User: The target is acyl-coenzyme A thioesterase THEM4.

Target sequence: MLGFLAMGIRDLDRSMLKPLTNTFGFASNCFVCEPTNEAGLRLSFCHDDERDVVVARHTFGTQHSGAPSLVHGGVIAAVCDDAMAWASIALAGHFALTAETRLTYLMPIPVDQEVTITGRLIGRVGKQLWLMADVRIGDTVHVRAESRATVLSSEVAATAGVPNGPKGVSRE

Starting minibinder: DEEVEIWVSEDMPARLVLVIKGVDIVSIKRIVGDQVVLDLDFNGKTDTLRLDKKNPRETATINAGGLRFKIKAELDPAMN

Predicted starting complex, target first:
């Protein structure tokens, strides 16, 4: 049954997705997702409860190219890292610091092409989280990322400038 | 001891490789009929977990790199 018949489709229909915004009591300047950073990418991540992922759509322009017609691999790495950071917040309930990231660039991503960026929690080892992200054009995965991140203690979180933690991440 | 929790889903990579405290962890996910099979390798020490709707939670213990890993794998209910 399509519970939201008017929407019927689950690809970034905003009425079925819960926006992920900074409600944590600190000012953010993240160049990937902070909406007020005019020099940033300003990606808008949402929590997709049905698939238990975080997701954003974005189209990169030539200002973020590596080779002239292709998005820079480092830019892709940054958006994957941010997707995995939102996955740790929304899906694990923790701020975490990335310790290791592995990226596999399967196919190039052209500039001016809309992509879907997804983040997911794969597992947990003590205070460490295993996260993944992928970047797709349509249904085809062009880049895959996997990371290990360390959950911040309350003391380290305070030092990093995020003293309130990610309580109530889903909504204010 | 190191507790390892894995949430198995269709979006999970078929091959997952991570390094934890110097131990190379490889997980190979296979779909065999109605089962999801995880082949685990921790620095050459191996085990296999089989998950389905009747047995959605499985465990293993692997000793590698001077550590004891207690693995708990759970089939994501959303896969049903």
């Amino acid at each position: 049954m399509l519970g939201f018949l008017a929407m019927g489709i689950r690809d970034l229909d905003r009425s079925m997705l819960k926006p992920l915004t900074n409600t944590f009591g600190f000012a953010s300047n993240c160049f990937v997702c902070e909406p007020t950073n005019e020099a940033g990418l300003r990606l808008s991540f949402c929590h997709d409860d049905e698939r238990d992922v975080v997701v954003a759509r974005h189209t990169f322009g030539t200002q973020h190219s590596g080779a002239p017609s292709l998005v820079h691999g480092g830019v892709i790495a940054a958006v994957c890292d941010d997707a995995m950071a939102w996955a740790s917040i929304a899906l694990a309930g923790h701020f975490a610091l990335t310790a290791e990231t592995r990226l596999t660039y399967l196919m190039p991503i052209p500039v001016d092409q809309e992509v879907t960026i997804t983040g997911r929690l794969i597992g947990r080892v003590g205070k460490q989280l295993w996260l993944m992200a992928d970047v797709r054009i349509g249904d085809t995965v062009h880049v895959r990322a996997e990371s290990r991140a360390t959950v911040l203690s309350s003391e380290v979180a305070a030092t990093a400038g995020v003293p309130n933690g990610p309580k109530g991440v889903s909504r204010e | 001891d190191e507790e390892v929790e894995i949430w198995v889903s269709e979006d999970m990579p078929a091959r997952l490789v991570l390094v934890i405290k110097g131990v190379d962890i490889v997980s190979i996910k296979r779909i065999v009929g109605d089962q999801v099979v995880l082949d685990l390798d921790f620095n050459g020490k191996t085990d296999t977990l089989r998950l389905d709707k009747k047995n959605p939670r499985e465990t293993a213990t692997i000793n590698a790199g001077g550590l004891r890993f207690k693995i708990k794998a759970e089939l994501d209910p959303a896969m049903n």

Advisor: All structures here are computed rather than measured, as is every verdict on whether a replacement strengthens, weakens or maintains binding.

User: What does I6L do in the binder's first strand?

Advisor: It is predicted to be helpful and gives the current lead. The starting design cannot be placed reliably on the target, so there are no old contacts to compare. Leu6 only grazes the target's Ile122 and Gly123, which leaves the gain unexplained.

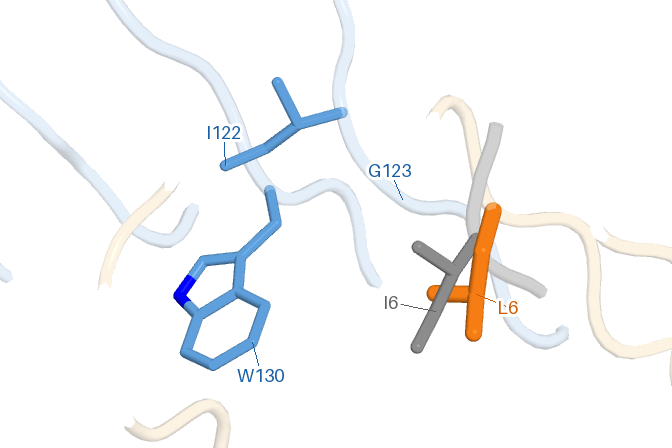
I6L with Ile122, Gly123 and Trp130, showing the old side chain in gray, the new one in orange and target residues in blue. The close-ups each come from a single predicted structure, whose polar contacts are dashed; the description keeps to bonds found in a majority of the models.

User: What about P13Y, in a loop?

Advisor: Predicted binding is weaker, so Pro13 stays. The proline rests against the target's Ile122 and Glu146. Tyrosine instead meets Met132, Asp134, Val141 and Arg144, and hydrogen bonds to the backbone of Ala133.

The binder shifts, perhaps to accommodate the larger ring. Its Glu2 and Ile20 gain contacts with target Val125 and Trp130 respectively, and its Asp11 escapes the like charge of target Asp134. However, its Glu5 loses a salt bridge to target Arg124, and its Leu16 leaves Trp130.

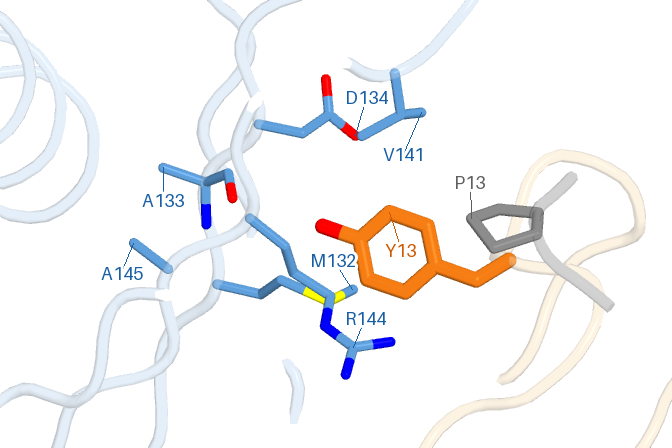
P13Y, with the old binder laid onto the new pose, beside target Met132, Ala133, Asp134, Val141, Arg144 and Ala145.

User: How does I20H fare in the second strand?

Advisor: The modelled interaction gets much stronger, and this becomes the current lead. Ile20 touches the target's Val125 and Gln128, whereas histidine keeps only Val125. Next door, binder Val19 gains a backbone hydrogen bond to Gln128. Removing the branched isoleucine may let that bond form.

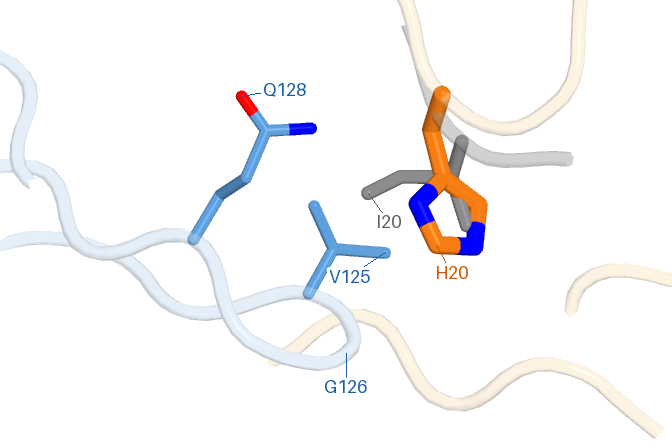
I20H beside target Val125, Gly126 and Gln128.

User: And W7F, in the first strand?

Advisor: It is predicted to be harmless, with no gain, so Trp7 remains. Both residues lie along target Leu121, Ile122 and Gly123 and form a backbone-to-backbone hydrogen bond with Ile122. The smaller phenylalanine gives up target Arg124 and Arg171, while binder Glu5 settles against Arg124. The indole's extra reach seems dispensable.

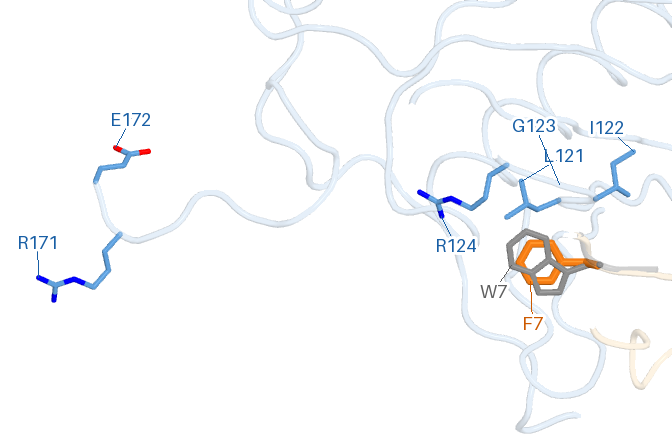
W7F with target Leu121, Ile122, Gly123, Arg124, Arg171 and Glu172.

User: What happens with E5M on the same strand?

Advisor: Predicted binding is about the same, and the current lead stands. Either residue pairs its backbone with that of target Arg124, a bond that needs no charged side chain. Elsewhere, binder Ile25 gains contact with target Val125, while binder Val19 loses its bond to Gln128.

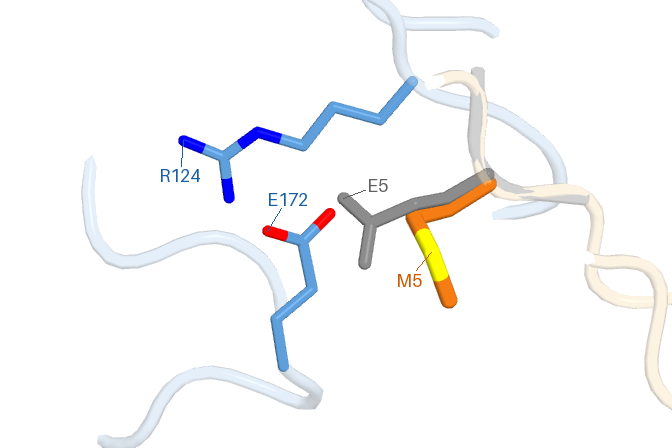
E5M near target Arg124 and Glu172.

User: What does the loop replacement D11P do?

Advisor: It is expected to reduce affinity sharply and is dropped. Asp11 forms salt bridges with the target's Arg120 and Arg136, despite the nearby negative charge of Asp134. Proline offers only a contact with target Met132. Losing the bridges is the likely cause, though proline may also constrain the loop.

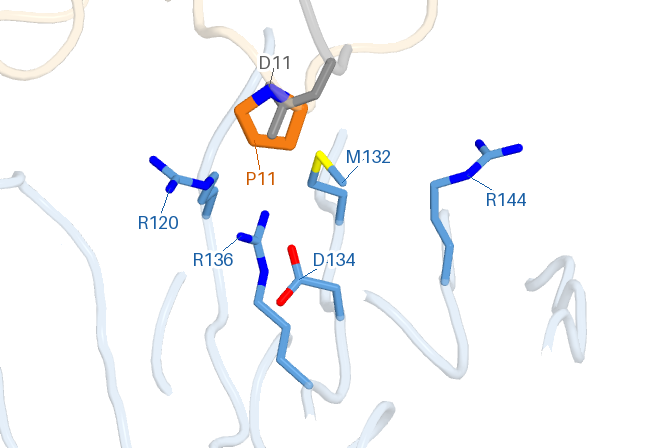
D11P among target Arg120, Met132, Asp134, Arg136 and Arg144.

User: E3K reverses a charge in the first strand. What follows?

Advisor: The modelled interaction is essentially unchanged, so Glu3 stays. Both residues merely brush target Arg124, Val125 and Gly126, probably too lightly for charge to matter.

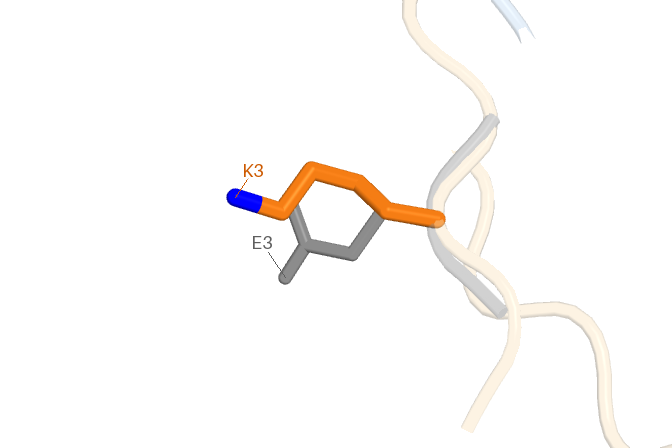
E3K, with no target residue close enough to be drawn.

User: How about L18A in the second strand?

Advisor: This is expected to enhance affinity greatly, and it joins the current lead. Leu18 contacts target Val125 and Trp130, while alanine keeps only Trp130. Other binder residues gain target contacts: Glu5 against Arg124, Met12 against Ile122, and Val17 through a backbone hydrogen bond to Trp130. A small methyl group plausibly lets the surrounding surface fit more closely.

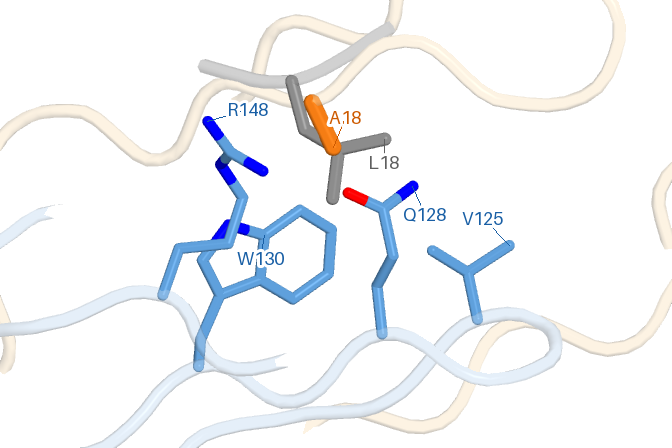
L18A with target Val125, Gln128, Trp130 and Arg148.

User: And V17T, right beside it?

Advisor: Predicted binding holds steady, and Val17 is retained. Threonine has a similar branched shape and keeps the hydrogen bond to target Trp130. That bond involves backbone, which may explain why a more polar side chain matters little.

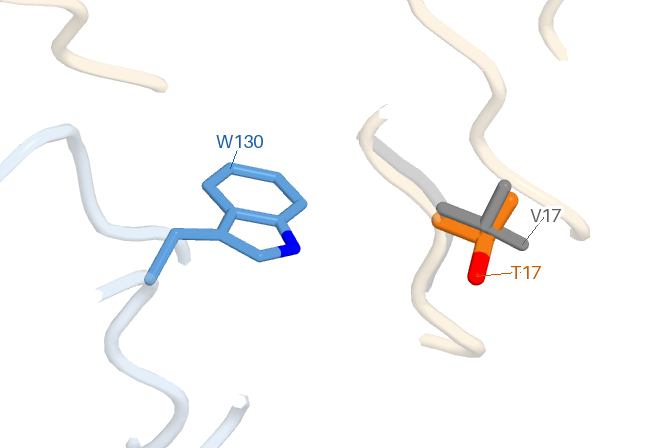
V17T beside target Trp130.

User: What comes of L16V on that strand?

Advisor: The modelled interaction gets much weaker, so Leu16 stays. Leucine touches both Ile122 and Trp130 of the target, but valine reaches only Trp130. It seems too short to span this hydrophobic patch.

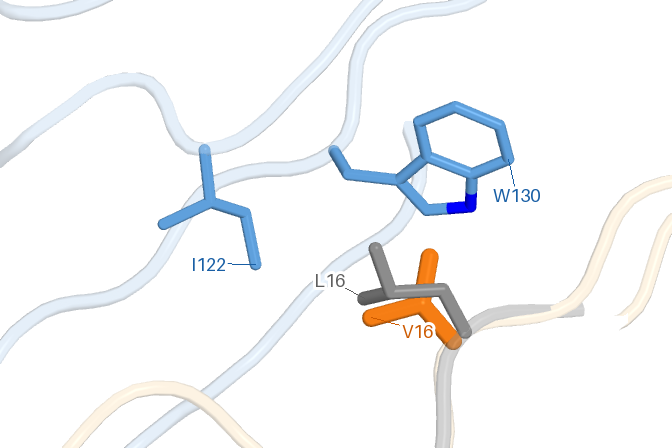
L16V with target Ile122 and Trp130.

User: How does the trial of V4Y go, in the first strand?

Advisor: It is predicted to be very harmful and is not kept. Val4 sits against target Val125, and tyrosine reaches Trp130 as well. Yet binder Leu6 loses the contact it has with Trp130 in the current lead, Leu16 parts from target Ile122, and Val17 loses its hydrogen bond to Trp130. The bulky ring appears to win its contact at its neighbours' expense.

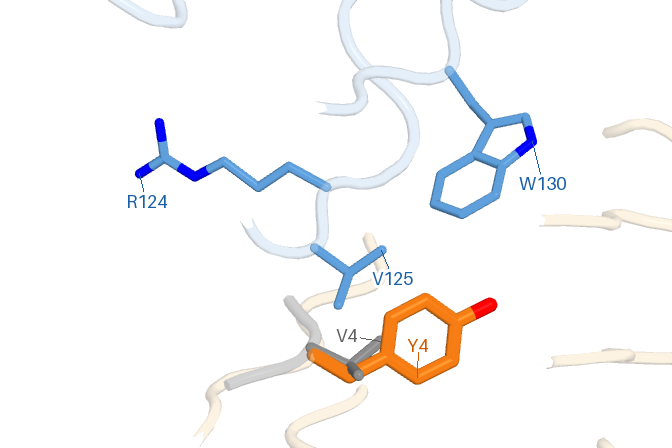
V4Y near target Arg124, Val125 and Trp130.

User: What about S27I in the third strand?

Advisor: Expected affinity stays level, and Ser27 remains. Serine has no lasting target contact, while isoleucine reaches target Trp130. The contacts do not explain why this addition brings no benefit.

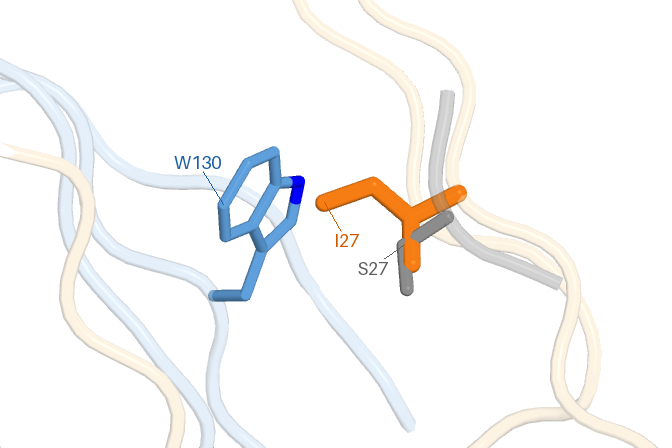
S27I beside target Trp130.

User: And E58Q, in the sixth strand?

Advisor: It is predicted to be harmless, leaving the current lead in place. Neither glutamate nor neutral glutamine consistently touches the target.

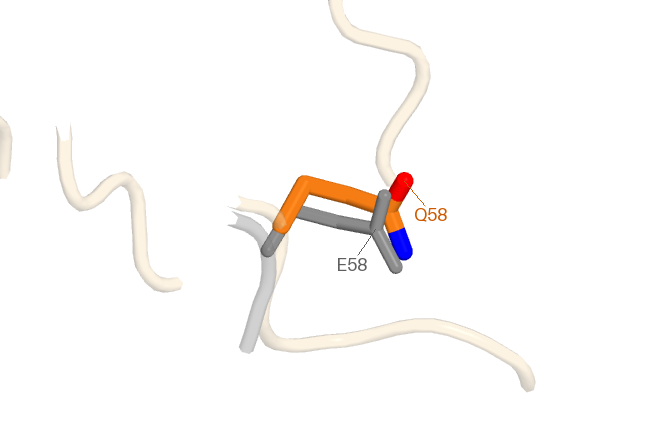
E58Q, with no target residue near enough to show.

User: What does E58R do there?

Advisor: Predicted binding is again similar, so Glu58 stays. Arginine also lacks a steady partner, suggesting that charge here is unimportant. Binder Ala78 loses contact with target Arg51 at no evident cost.

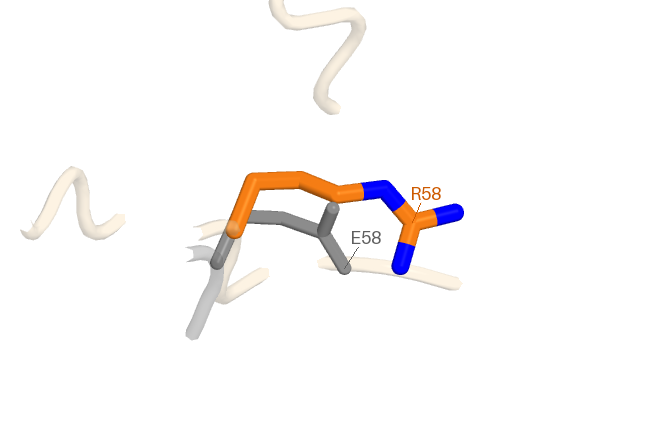
E58R, with no target residue within drawing range.

User: How does W7F fare now that the current lead carries Ala18?

Advisor: The modelled interaction hardly changes, and Trp7 is kept. Phenylalanine loses tryptophan's contact with target Arg124 but preserves those with Leu121, Ile122 and Gly123, along with the backbone bond to Ile122. Either aromatic ring seems sufficient in both backgrounds.

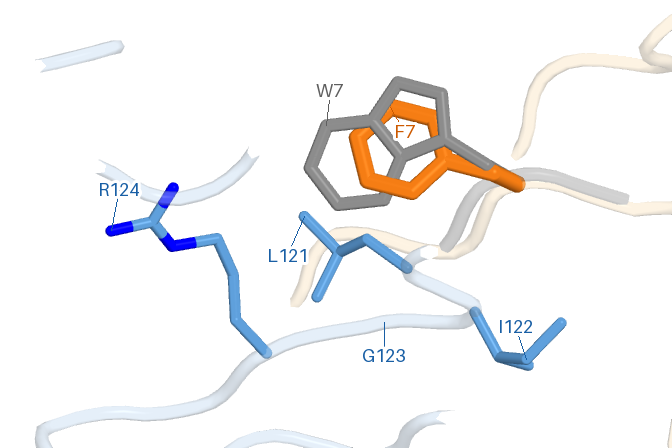
W7F with target Leu121, Ile122, Gly123 and Arg124.

User: What about E5D in the first strand?

Advisor: It is expected to leave affinity much as it is, so Glu5 remains. The shorter aspartate still lies against target Arg124, keeping both the salt bridge and the backbone hydrogen bond. Since methionine is tolerated in an earlier lead, the backbone pairing may matter more than the side chain.

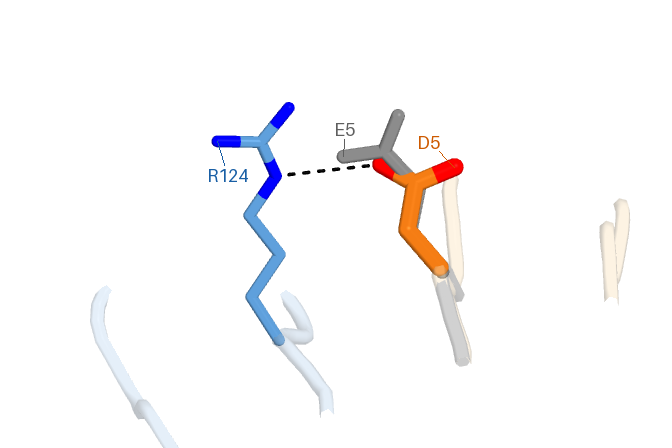
E5D beside target Arg124.

User: What is the effect of S9E, in a loop?

Advisor: Predicted binding is weaker, and Ser9 stays. Serine only skims target Arg120, whereas glutamate presses against it and forms a salt bridge. These contacts do not account for the loss, though stripping water from a charged group may cost more than the bridge returns.

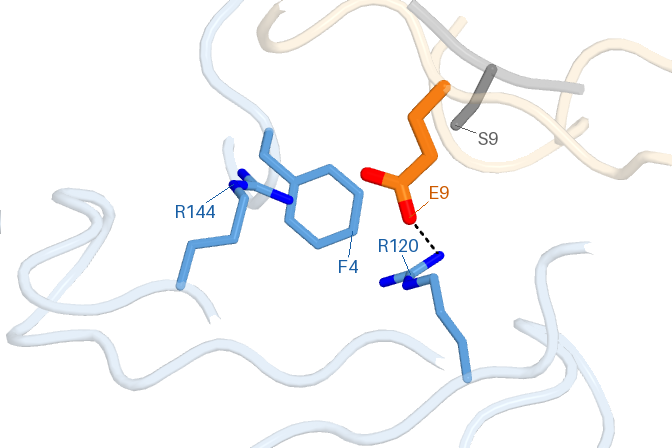
S9E near target Phe4, Arg120 and Arg144.

User: Which design is best overall?

Advisor: It carries I6L/L18A/I20H, with a confidently modelled interface and far stronger predicted binding than the start.

Its sequence is: DEEVELWVSEDMPARLVAVHKGVDIVSIKRIVGDQVVLDLDFNGKTDTLRLDKKNPRETATINAGGLRFKIKAELDPAMN

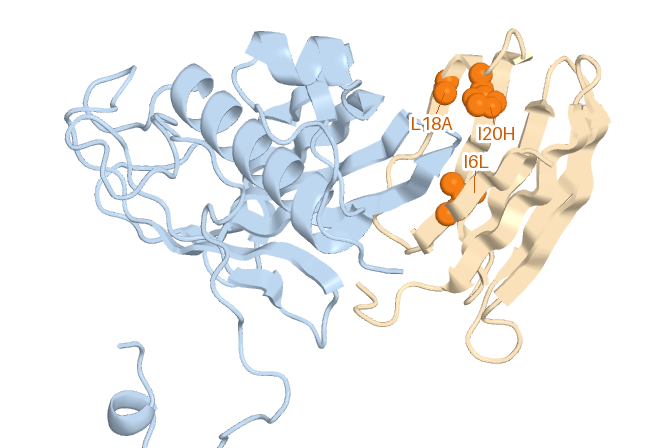
The whole final complex, with the target pale blue, the binder pale orange and the side chains changed by I6L/L18A/I20H as orange spheres.

User: What does this target want from a binder?

Advisor: The predictions favor a first strand whose positions 5 and 7 pair with the backbone of target Arg124 and Ile122. Position 5 accepts several side chains, and position 7 takes tryptophan or phenylalanine. Around target Trp130, they favor leucine at binder positions 6 and 16 and a small alanine at 18, with Leu16 also reaching Ile122.

Against target Val125, they favor the binder's compact Val4 and its His20, while binder Val17 and Val19 make backbone hydrogen bonds to target Trp130 and Gln128. In the binder's loop, they favor an acidic Asp11 facing target Arg120 and Arg136, and Pro13 against Ile122 and Glu146.

Charge at binder positions 3 and 58 appears to matter little. The predictions argue against bulky tyrosine at 4 or 13, the shorter valine at 16, proline at 11 and glutamate at 9.